The target is a type II toxin-antitoxin system RelE/ParE family toxin from Collinsella, or possibly one domain of it: MRFHVQETEAALEDLREALAYLNYSAGGSSASKHVLEAYEKAIGLLETMPDGFPLATDPLISSLGYRWIAVASYIAVYTVDRECGVVYIERIFRKSRNWRALLGA

The starting design is an 88-residue minibinder: MERDERERNVLEAARRLARRDEIGRFIAVRAVLRVWGEVDEEVRRELAREFEEPARRRGLDAEDVLEAAARTDDPRARLAILRRLVGL

Here is the predicted structure of the unmutated complex.
Amino acid sequence: MRFHVQETEAALEDLREALAYLNYSAGGSSASKHVLEAYEKAIGLLETMPDGFPLATDPLISSLGYRWIAVASYIAVYTVDRECGVVYIERIFRKSRNWRALLGA
Amino acid sequence: MERDERERNVLEAARRLARRDEIGRFIAVRAVLRVWGEVDEEVRRELAREFEEPARRRGLDAEDVLEAAARTDDPRARLAILRRLVGL
């Protein structure tokens, strides 16, 4: 079965922030293109195997069903609504950030 | 939050981003593409409106570009098609 992957308002803003940051960095448009391509590939994987990637390690966040998938130097945090057949991309963070605290804020 | 409400919210956010800068517009066109096959022709036309001017400047039709992207499964090829609308 193929899931519909839907981004959230927060995820769109996170993505814009990431791409804008990368465009201003030494990597320029090459780095932002790489991240965007990785992100779109990740979405394709989530359409067919939304359970194939780890739950969050924080027990509270994990109990809420948050999972994550690597997107180059970033992660996409997502949840699965199996009843509706939808995957929600909730947030996009750099791997080094304490994204568990940011989800709680 | 129900699926329809979340979808409406994300499309409103996409519209705001499309008006902000070229990065925002590219993010918006991808967000629109994710619902493109689920909505009827009238809604597709409304969603495409944000991209009509950029498409016109490039001698393209916004709906045609979105239709072509929707039929393309390869993510890299799909992004290349969408870049034609936004100049990135």

The site spans the target's helices and neighboring strands. Binder helix 1 runs past target Gln6, Glu9, Leu12 and Tyr88. Helix 2 lays nonpolar side chains against target Leu12, Leu15, Leu19 and Leu36 and points arginines at Glu7 and Glu40, while helix 5 meets target Leu36, Glu37 and Glu40. All structures and outcomes here are computed, and none has been checked by experiment. Each candidate adds mutations to the working design, the best binder so far, and is judged against it.

Problem: What happens with isoleucine in place of Arg3 and tyrosine in place of Arg6, both in helix 1?

Solution: The pair is predicted to be deleterious. Ile3 loses the arginine's contact with target Val86. Tyr6 rests on target Gln6 but gives up a backbone hydrogen bond there, packing against Tyr88 and a salt bridge to Glu90. The starting design stays.

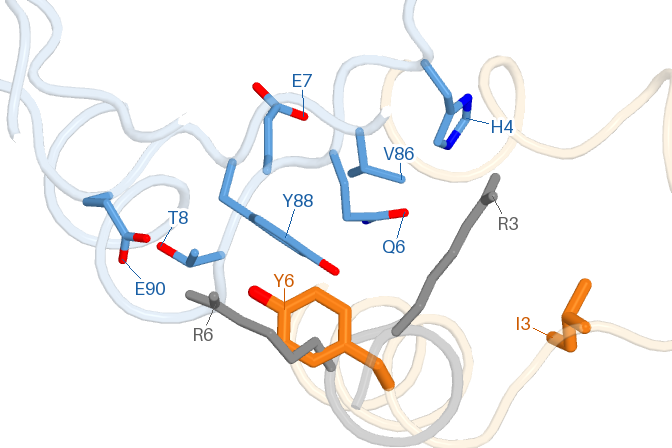
Tyrosine in place of Arg6 and isoleucine in place of Arg3 near target Gln6, Val86, Tyr88 and Glu90, with old side chains gray, new ones orange and target residues blue. These views use one predicted model apiece and draw its polar contacts as dashes; some don't hold up in repeat predictions, and the text doesn't count them.

Problem: How about histidine in place of Ala13 and valine in place of Leu88?

Solution: This candidate is predicted to be beneficial. In helix 1, Ala13 touched only target Glu9; the larger, polar histidine also reaches Leu12 and hydrogen-bonds to Glu13. Binder position 88, in a loop, has no lasting target contact either way, so histidine is the likelier contributor, though it is not tested alone. Both mutations enter the working design.

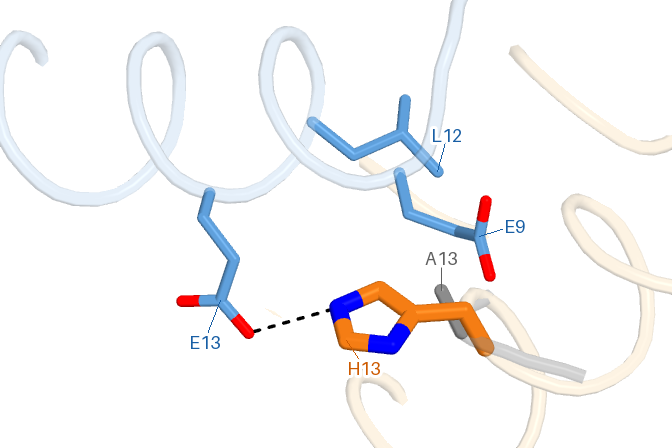
Histidine in place of Ala13, beside target Glu9, Leu12 and Glu13.

Problem: What follows from tyrosine in place of Glu38 in helix 2 and phenylalanine in place of Leu79 in helix 5?

Solution: A strongly deleterious effect is predicted. Tyr38 replaces a hydrogen bond to target His4 with packing. Phe79 keeps target Leu36 but trades Glu37 and Glu40 for Lys33, and binder Arg76 loses its salt bridge to target Glu37. The ring may fit this spot less well than leucine.

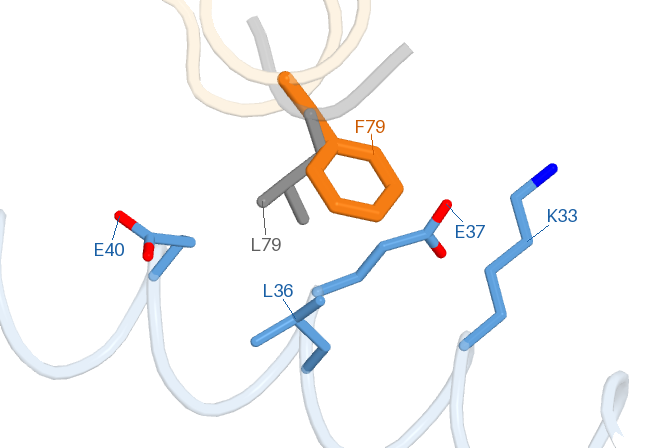
Phenylalanine in place of Leu79, with target Lys33, Leu36, Glu37 and Glu40.

Problem: How does helix 1 take tyrosine in place of Arg3 and leucine in place of Val10?

Solution: These mutations are predicted to be highly deleterious. Tyr3 retains target His4 and Val86 and adds a hydrogen bond to His4, while Leu10 retains target Thr8 and Leu12 and adds Glu7. The contacts do not explain the result.

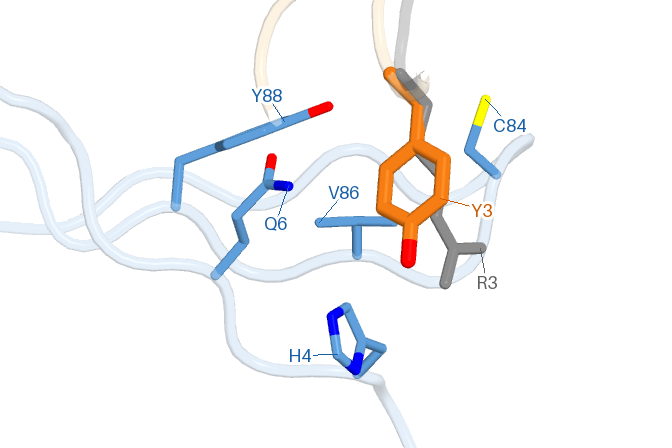
Tyrosine in place of Arg3, near target His4, Val86 and Tyr88.

Problem: What about histidine in place of Leu17 and threonine in place of Asp21?

Solution: The change is predicted to be strongly deleterious, and the binder can no longer be placed reliably. Leu17 in helix 1 covered target Leu12, and Asp21 in the following loop paired with target Arg16. Histidine is more polar than leucine, and neutral threonine cannot form that salt bridge.

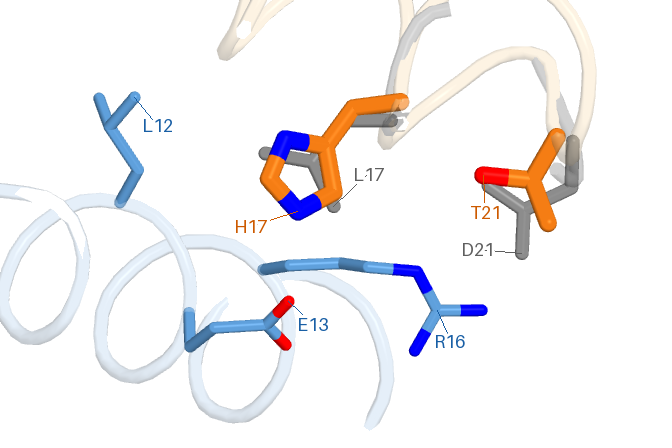
Histidine in place of Leu17 and threonine in place of Asp21, overlaid on the earlier pose by target Leu12, Glu13 and Arg16.

Problem: What is the effect of tryptophan in place of Arg6 and phenylalanine in place of Arg34?

Solution: It is predicted to be severely deleterious, with no dependable binding geometry. Arg6 lay against target Tyr88, while Arg34 in helix 2 touched target Ile43 and formed salt bridges to Glu7 and Glu40. An uncharged ring is probably a poor partner for those carboxylates.

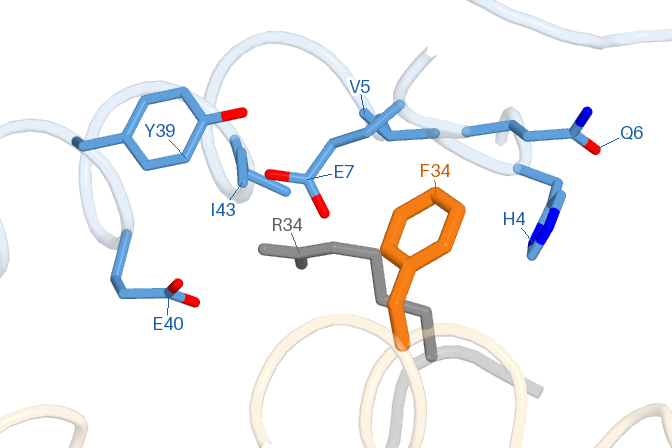
Phenylalanine in place of Arg34, overlaid on the earlier pose by target Glu7, Glu40 and Ile43.

Problem: How does the design fare with glutamate in place of Ala14 and isoleucine in place of Leu17?

Solution: The prediction is strongly deleterious, and the docking becomes uncertain. Both helix 1 positions faced target Leu12, Ala14 only grazing it. Glutamate would put a charge beside that nonpolar side chain, and isoleucine branches closer to the backbone than leucine. Either could spoil the fit.

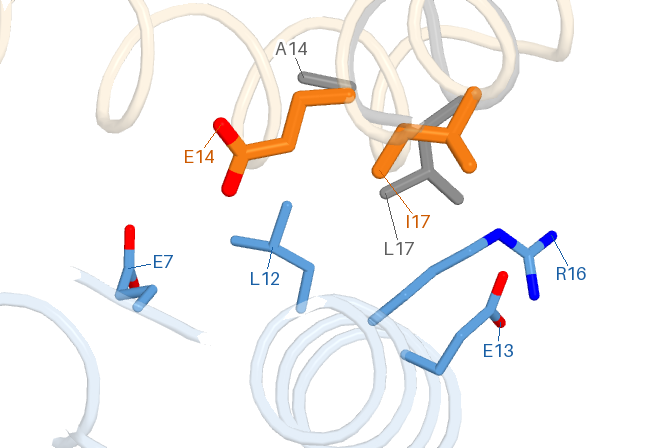
Isoleucine in place of Leu17 and glutamate in place of Ala14, overlaid on the earlier pose by target Leu12, Glu13 and Arg16.

Problem: What comes of tryptophan in place of Arg20 and arginine in place of Ile27?

Solution: Together they are predicted to be very deleterious, leaving no convincing complex. Arg20 in helix 1 sat near the like charge of target Arg16 but paired with Glu13. Ile27 in helix 2 nestled among target Leu12, Leu15, Arg16 and Leu19, a largely nonpolar patch where a positive charge is probably costly.

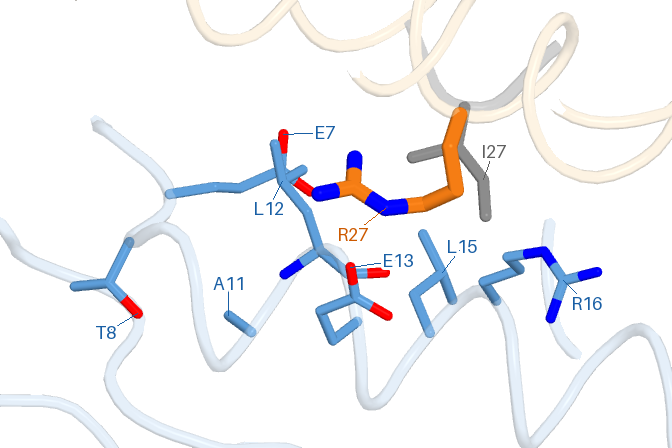
Arginine in place of Ile27, overlaid on the earlier pose by target Leu12, Leu15 and Arg16.

Problem: What about tyrosine in place of Arg6, this time with tryptophan in place of Leu79?

Solution: This combination is predicted to be strongly deleterious, and its placement is unreliable. Arg6 leaned on target Tyr88, and Leu79 on target Leu36, Glu37 and Glu40. Tryptophan may be too bulky there, although tyrosine at position 6 has also appeared in a poorer candidate.

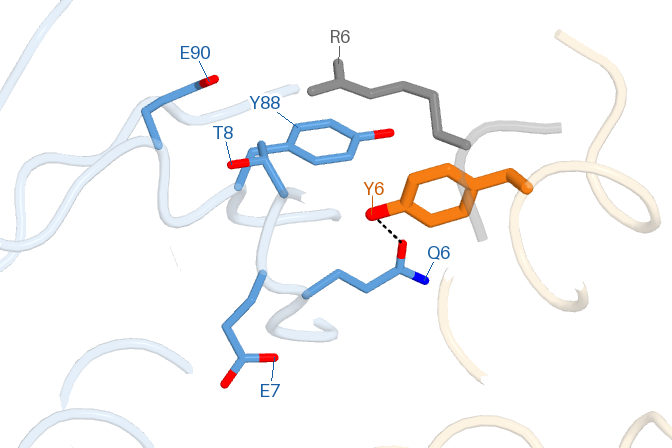
Tyrosine in place of Arg6, near target Gln6, Tyr88 and Glu90.

Problem: What do isoleucine in place of Glu7 and alanine in place of Val10 do to helix 1?

Solution: They are predicted to be highly deleterious, with no clear bound arrangement. Binder Glu7 only brushed target His4 and Gln6, whereas Val10 sat against target Thr8 and Leu12. Alanine would cover less of that surface, and isoleucine offers the polar neighbors no side-chain hydrogen bond.

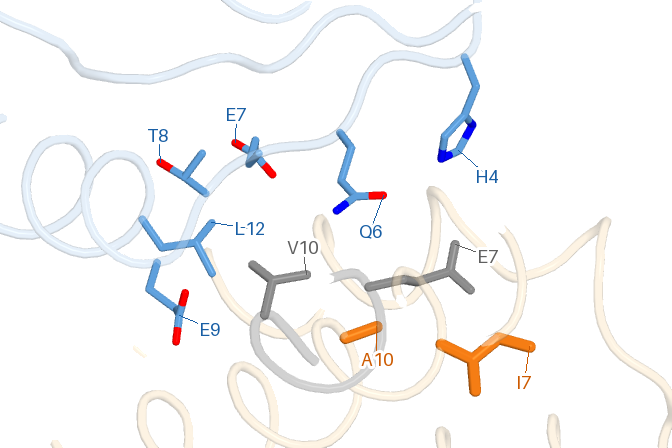
Alanine in place of Val10 and isoleucine in place of Glu7, overlaid on the earlier pose by target His4, Gln6, Thr8 and Leu12.

Problem: And lysine in place of both Val10 and Leu17?

Solution: Here the predicted effect is severely deleterious, and the binder finds no trustworthy position. Both original side chains touched target Leu12. Although acidic target residues lie nearby, surrounding a leucine with charges probably sacrifices useful hydrophobic packing.

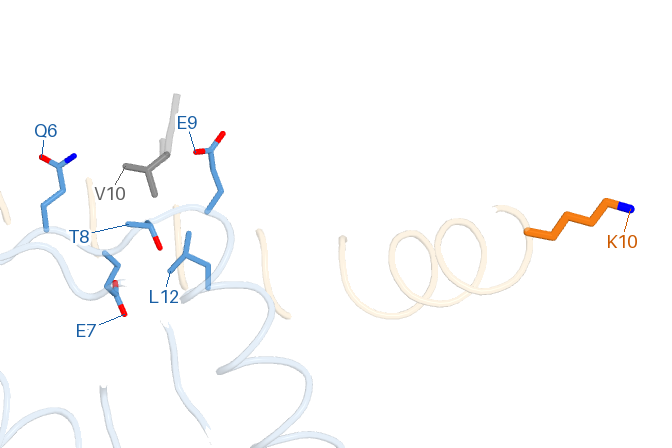
Lysine in place of Val10, overlaid on the earlier pose by target Glu7, Thr8, Glu9 and Leu12.

Problem: How does helix 2 respond to proline in place of Ile23 and aspartate in place of Glu38?

Solution: The candidate is predicted to be strongly deleterious. Pro23 keeps target Leu19 and Ala20 but drops Arg16, and the shorter Asp38 loses the hydrogen bond to target His4. Binder Ile27 also leaves target Leu19, and binder Arg34 exchanges its salt bridge with target Glu40 for a hydrogen bond to the Val5 backbone. The helix may have shifted.

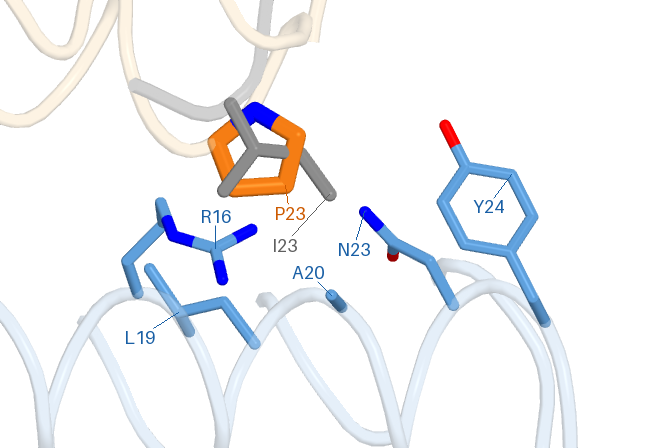
Proline in place of Ile23, beside target Arg16, Leu19 and Ala20.

Problem: What happens with isoleucine in place of Arg3 and alanine back in place of His13?

Solution: A large deleterious effect is predicted. Ile3 loses target His4 and Val86. Ala13 keeps only target Glu9, giving up Leu12 and the hydrogen bond to Glu13, and binder Arg78 loses its salt bridge to target Glu40. This fits a useful role for histidine, but the accompanying mutation prevents proof.

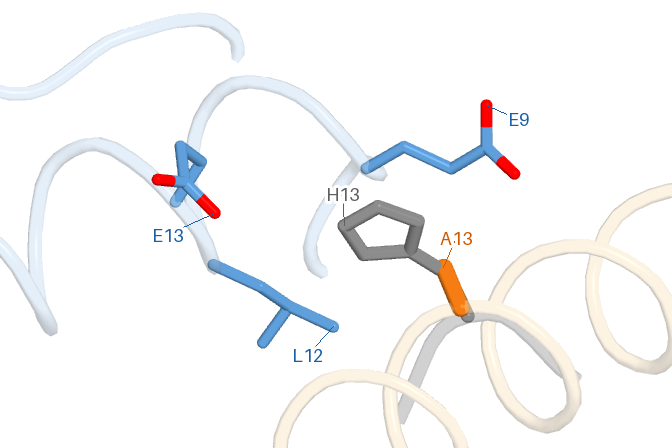
Alanine in place of His13, beside target Glu9, Leu12 and Glu13.

Problem: What about leucine in place of Arg6 and glutamate in place of Arg76?

Solution: The two are predicted to be very deleterious, and the modelled docking is unreliable. Arg6 contacted target Tyr88, and Arg76 in helix 5 formed a salt bridge with target Glu37. Reversing that charge would be expected to turn attraction into repulsion.

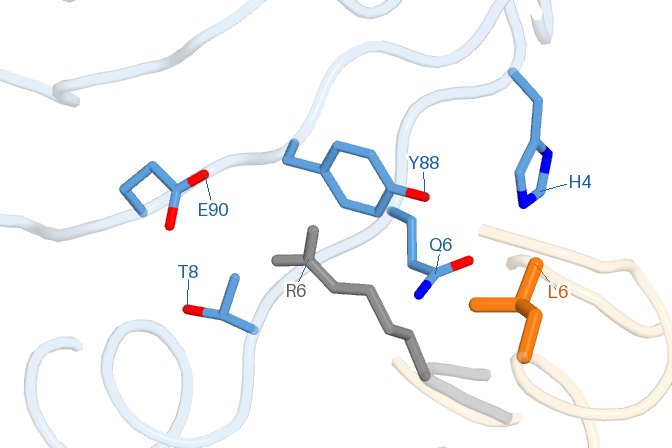
Leucine in place of Arg6, overlaid on the earlier pose by target Gln6, Tyr88 and Glu90.

Problem: What results from lysine in place of His13 and phenylalanine in place of Leu79?

Solution: The outcome is predicted to be strongly deleterious, without a credible bound structure. Lysine could in principle pair with target Glu13, but may not reproduce histidine's packing on Glu9 and Leu12. Phenylalanine again displaces the leucine fitted against target Leu36, Glu37 and Glu40.

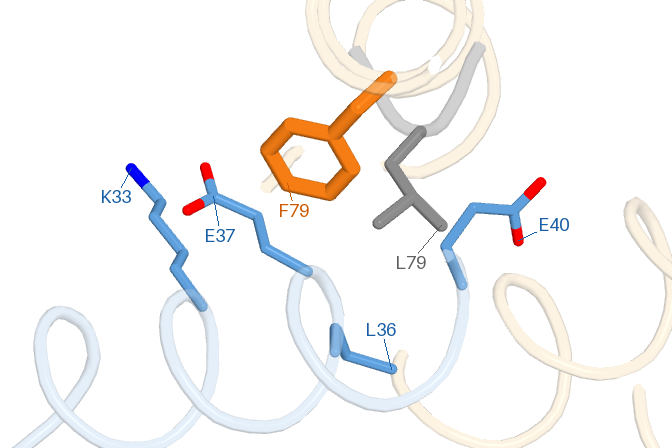
Phenylalanine in place of Leu79, near target Lys33, Leu36, Glu37 and Glu40.

Problem: How do serine in place of Arg6 and tyrosine in place of Arg30 perform?

Solution: They are predicted to be severely deleterious, leaving the binder's location in doubt. Serine is probably too short to reach target Tyr88. Arg30 in helix 2 lay against target Tyr39 and formed salt bridges to Glu7 and Glu40, which neutral tyrosine cannot replace.

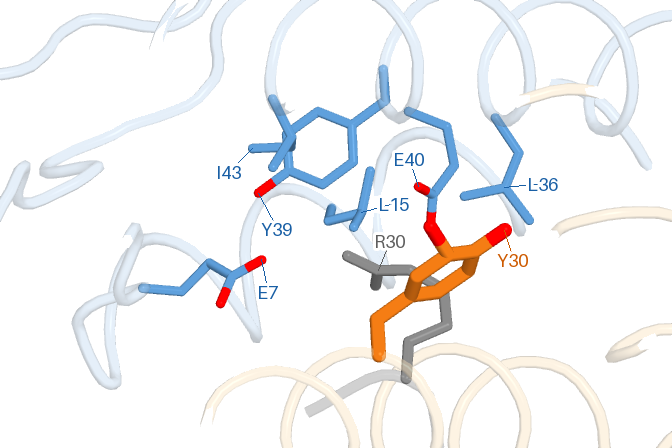
Tyrosine in place of Arg30, near target Glu7, Tyr39 and Glu40.

Problem: What do asparagine in place of Glu7 and tyrosine in place of Val10 do to helix 1?

Solution: This pair is predicted to be beneficial. Asn7 hydrogen-bonds to target Gln6, which the glutamate only brushed. Tyr10 keeps target Leu12, trades Thr8 for Gln6 and Glu7, and hydrogen-bonds to Glu7; a ring with a polar tip plausibly suits this mixed surface. Binder Arg16 gains a salt bridge to target Glu9, and binder Arg34 a hydrogen bond to the target Val5 backbone. Meanwhile binder Arg3 leaves target His4 and Val86, and His13 leaves target Leu12. Neither mutation can be credited alone, and both join the working design.

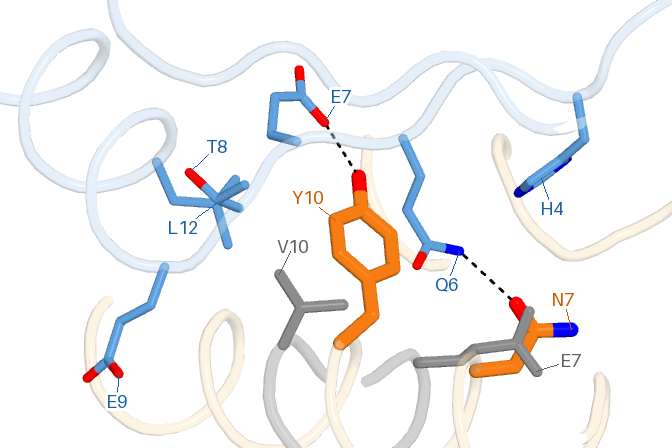
Tyrosine in place of Val10 and asparagine in place of Glu7, with target Gln6, Glu7, Thr8 and Leu12.

Problem: What follows from serine in place of binder Arg16 and phenylalanine in place of Glu38?

Solution: The mutations are predicted to be highly deleterious. Ser16 in helix 1 loses the salt bridge to target Glu9. Phe38 touches target His4 as the glutamate did, but binder Arg34 loses its bonds to the target's Val5 backbone and Glu47. These losses seem to outweigh the contacts His13 regains with target Leu12 and Glu13.

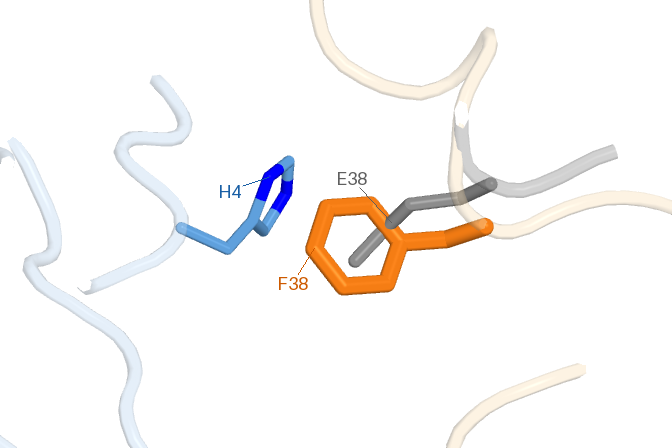
Phenylalanine in place of Glu38, beside target His4.

Problem: What about tyrosine in place of Phe26 and leucine in place of Arg30, both in helix 2?

Solution: A strongly deleterious result is predicted, with no well-defined complex. Phe26 rested on target Leu36, where an added hydroxyl may be unwelcome. Leucine at position 30, like tyrosine before it, lacks the charge to pair with target Glu7 and Glu40.

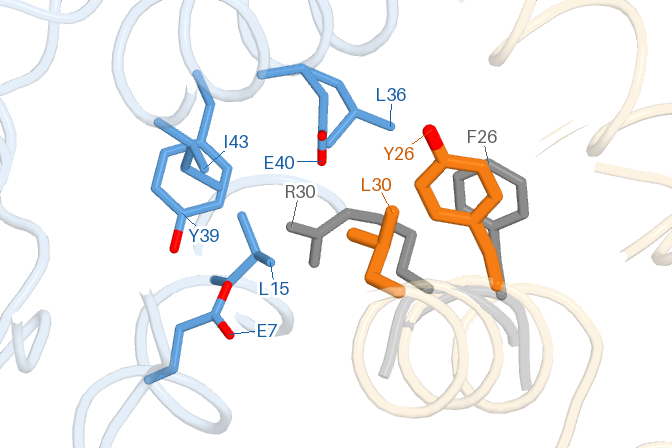
Leucine in place of Arg30 and tyrosine in place of Phe26, overlaid on the earlier pose by target Glu7, Leu36, Tyr39 and Glu40.

The best design overall carries asparagine in place of Glu7, tyrosine in place of Val10, histidine in place of Ala13 and valine in place of Leu88. It is predicted to be far better than the start, with a confidently modelled interface: MERDERNRNYLEHARRLARRDEIGRFIAVRAVLRVWGEVDEEVRRELAREFEEPARRRGLDAEDVLEAAARTDDPRARLAILRRLVGV

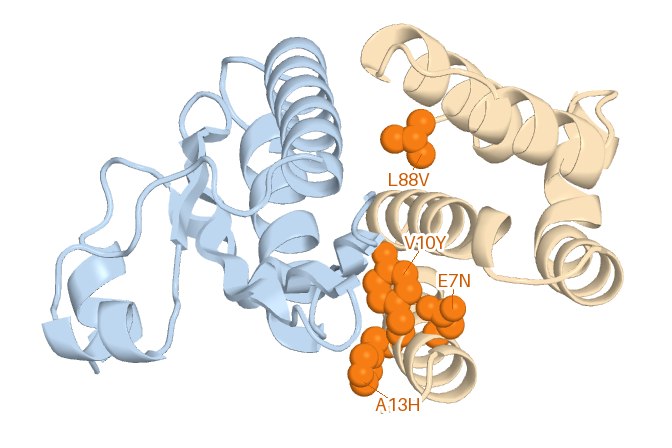
The whole final complex, with the target pale blue, the binder pale orange and side chains that differ from the start as orange spheres.

Because mutations came in pairs, preferences at single positions are inferences. The predictions favor a nonpolar center: binder Leu17 on target Leu12, Ile23 and Ile27 along the target helix bearing Leu15 and Leu19, and Phe26 and Leu79 on target Leu36. Around it they favor complementary charges, with binder Arg30, Arg34, Arg76 and Arg78 facing target Glu7, Glu37, Glu40 and Glu47, binder Arg16 and Arg20 facing target Glu9 and Glu13, and binder Asp21 facing target Arg16.

Along helix 1, they favor side chains that combine packing with hydrogen-bonding ability: Asn7 at target Gln6, Tyr10 between target Glu7 and Leu12, and His13 at target Glu9. Binder Arg6, against target Tyr88, and Glu38, against target His4, are best kept, since every candidate replacing either fared worse. The predictions argue against putting charges into the nonpolar center, neutralizing or reversing the salt bridges, and placing aromatic rings at binder positions 38 or 79.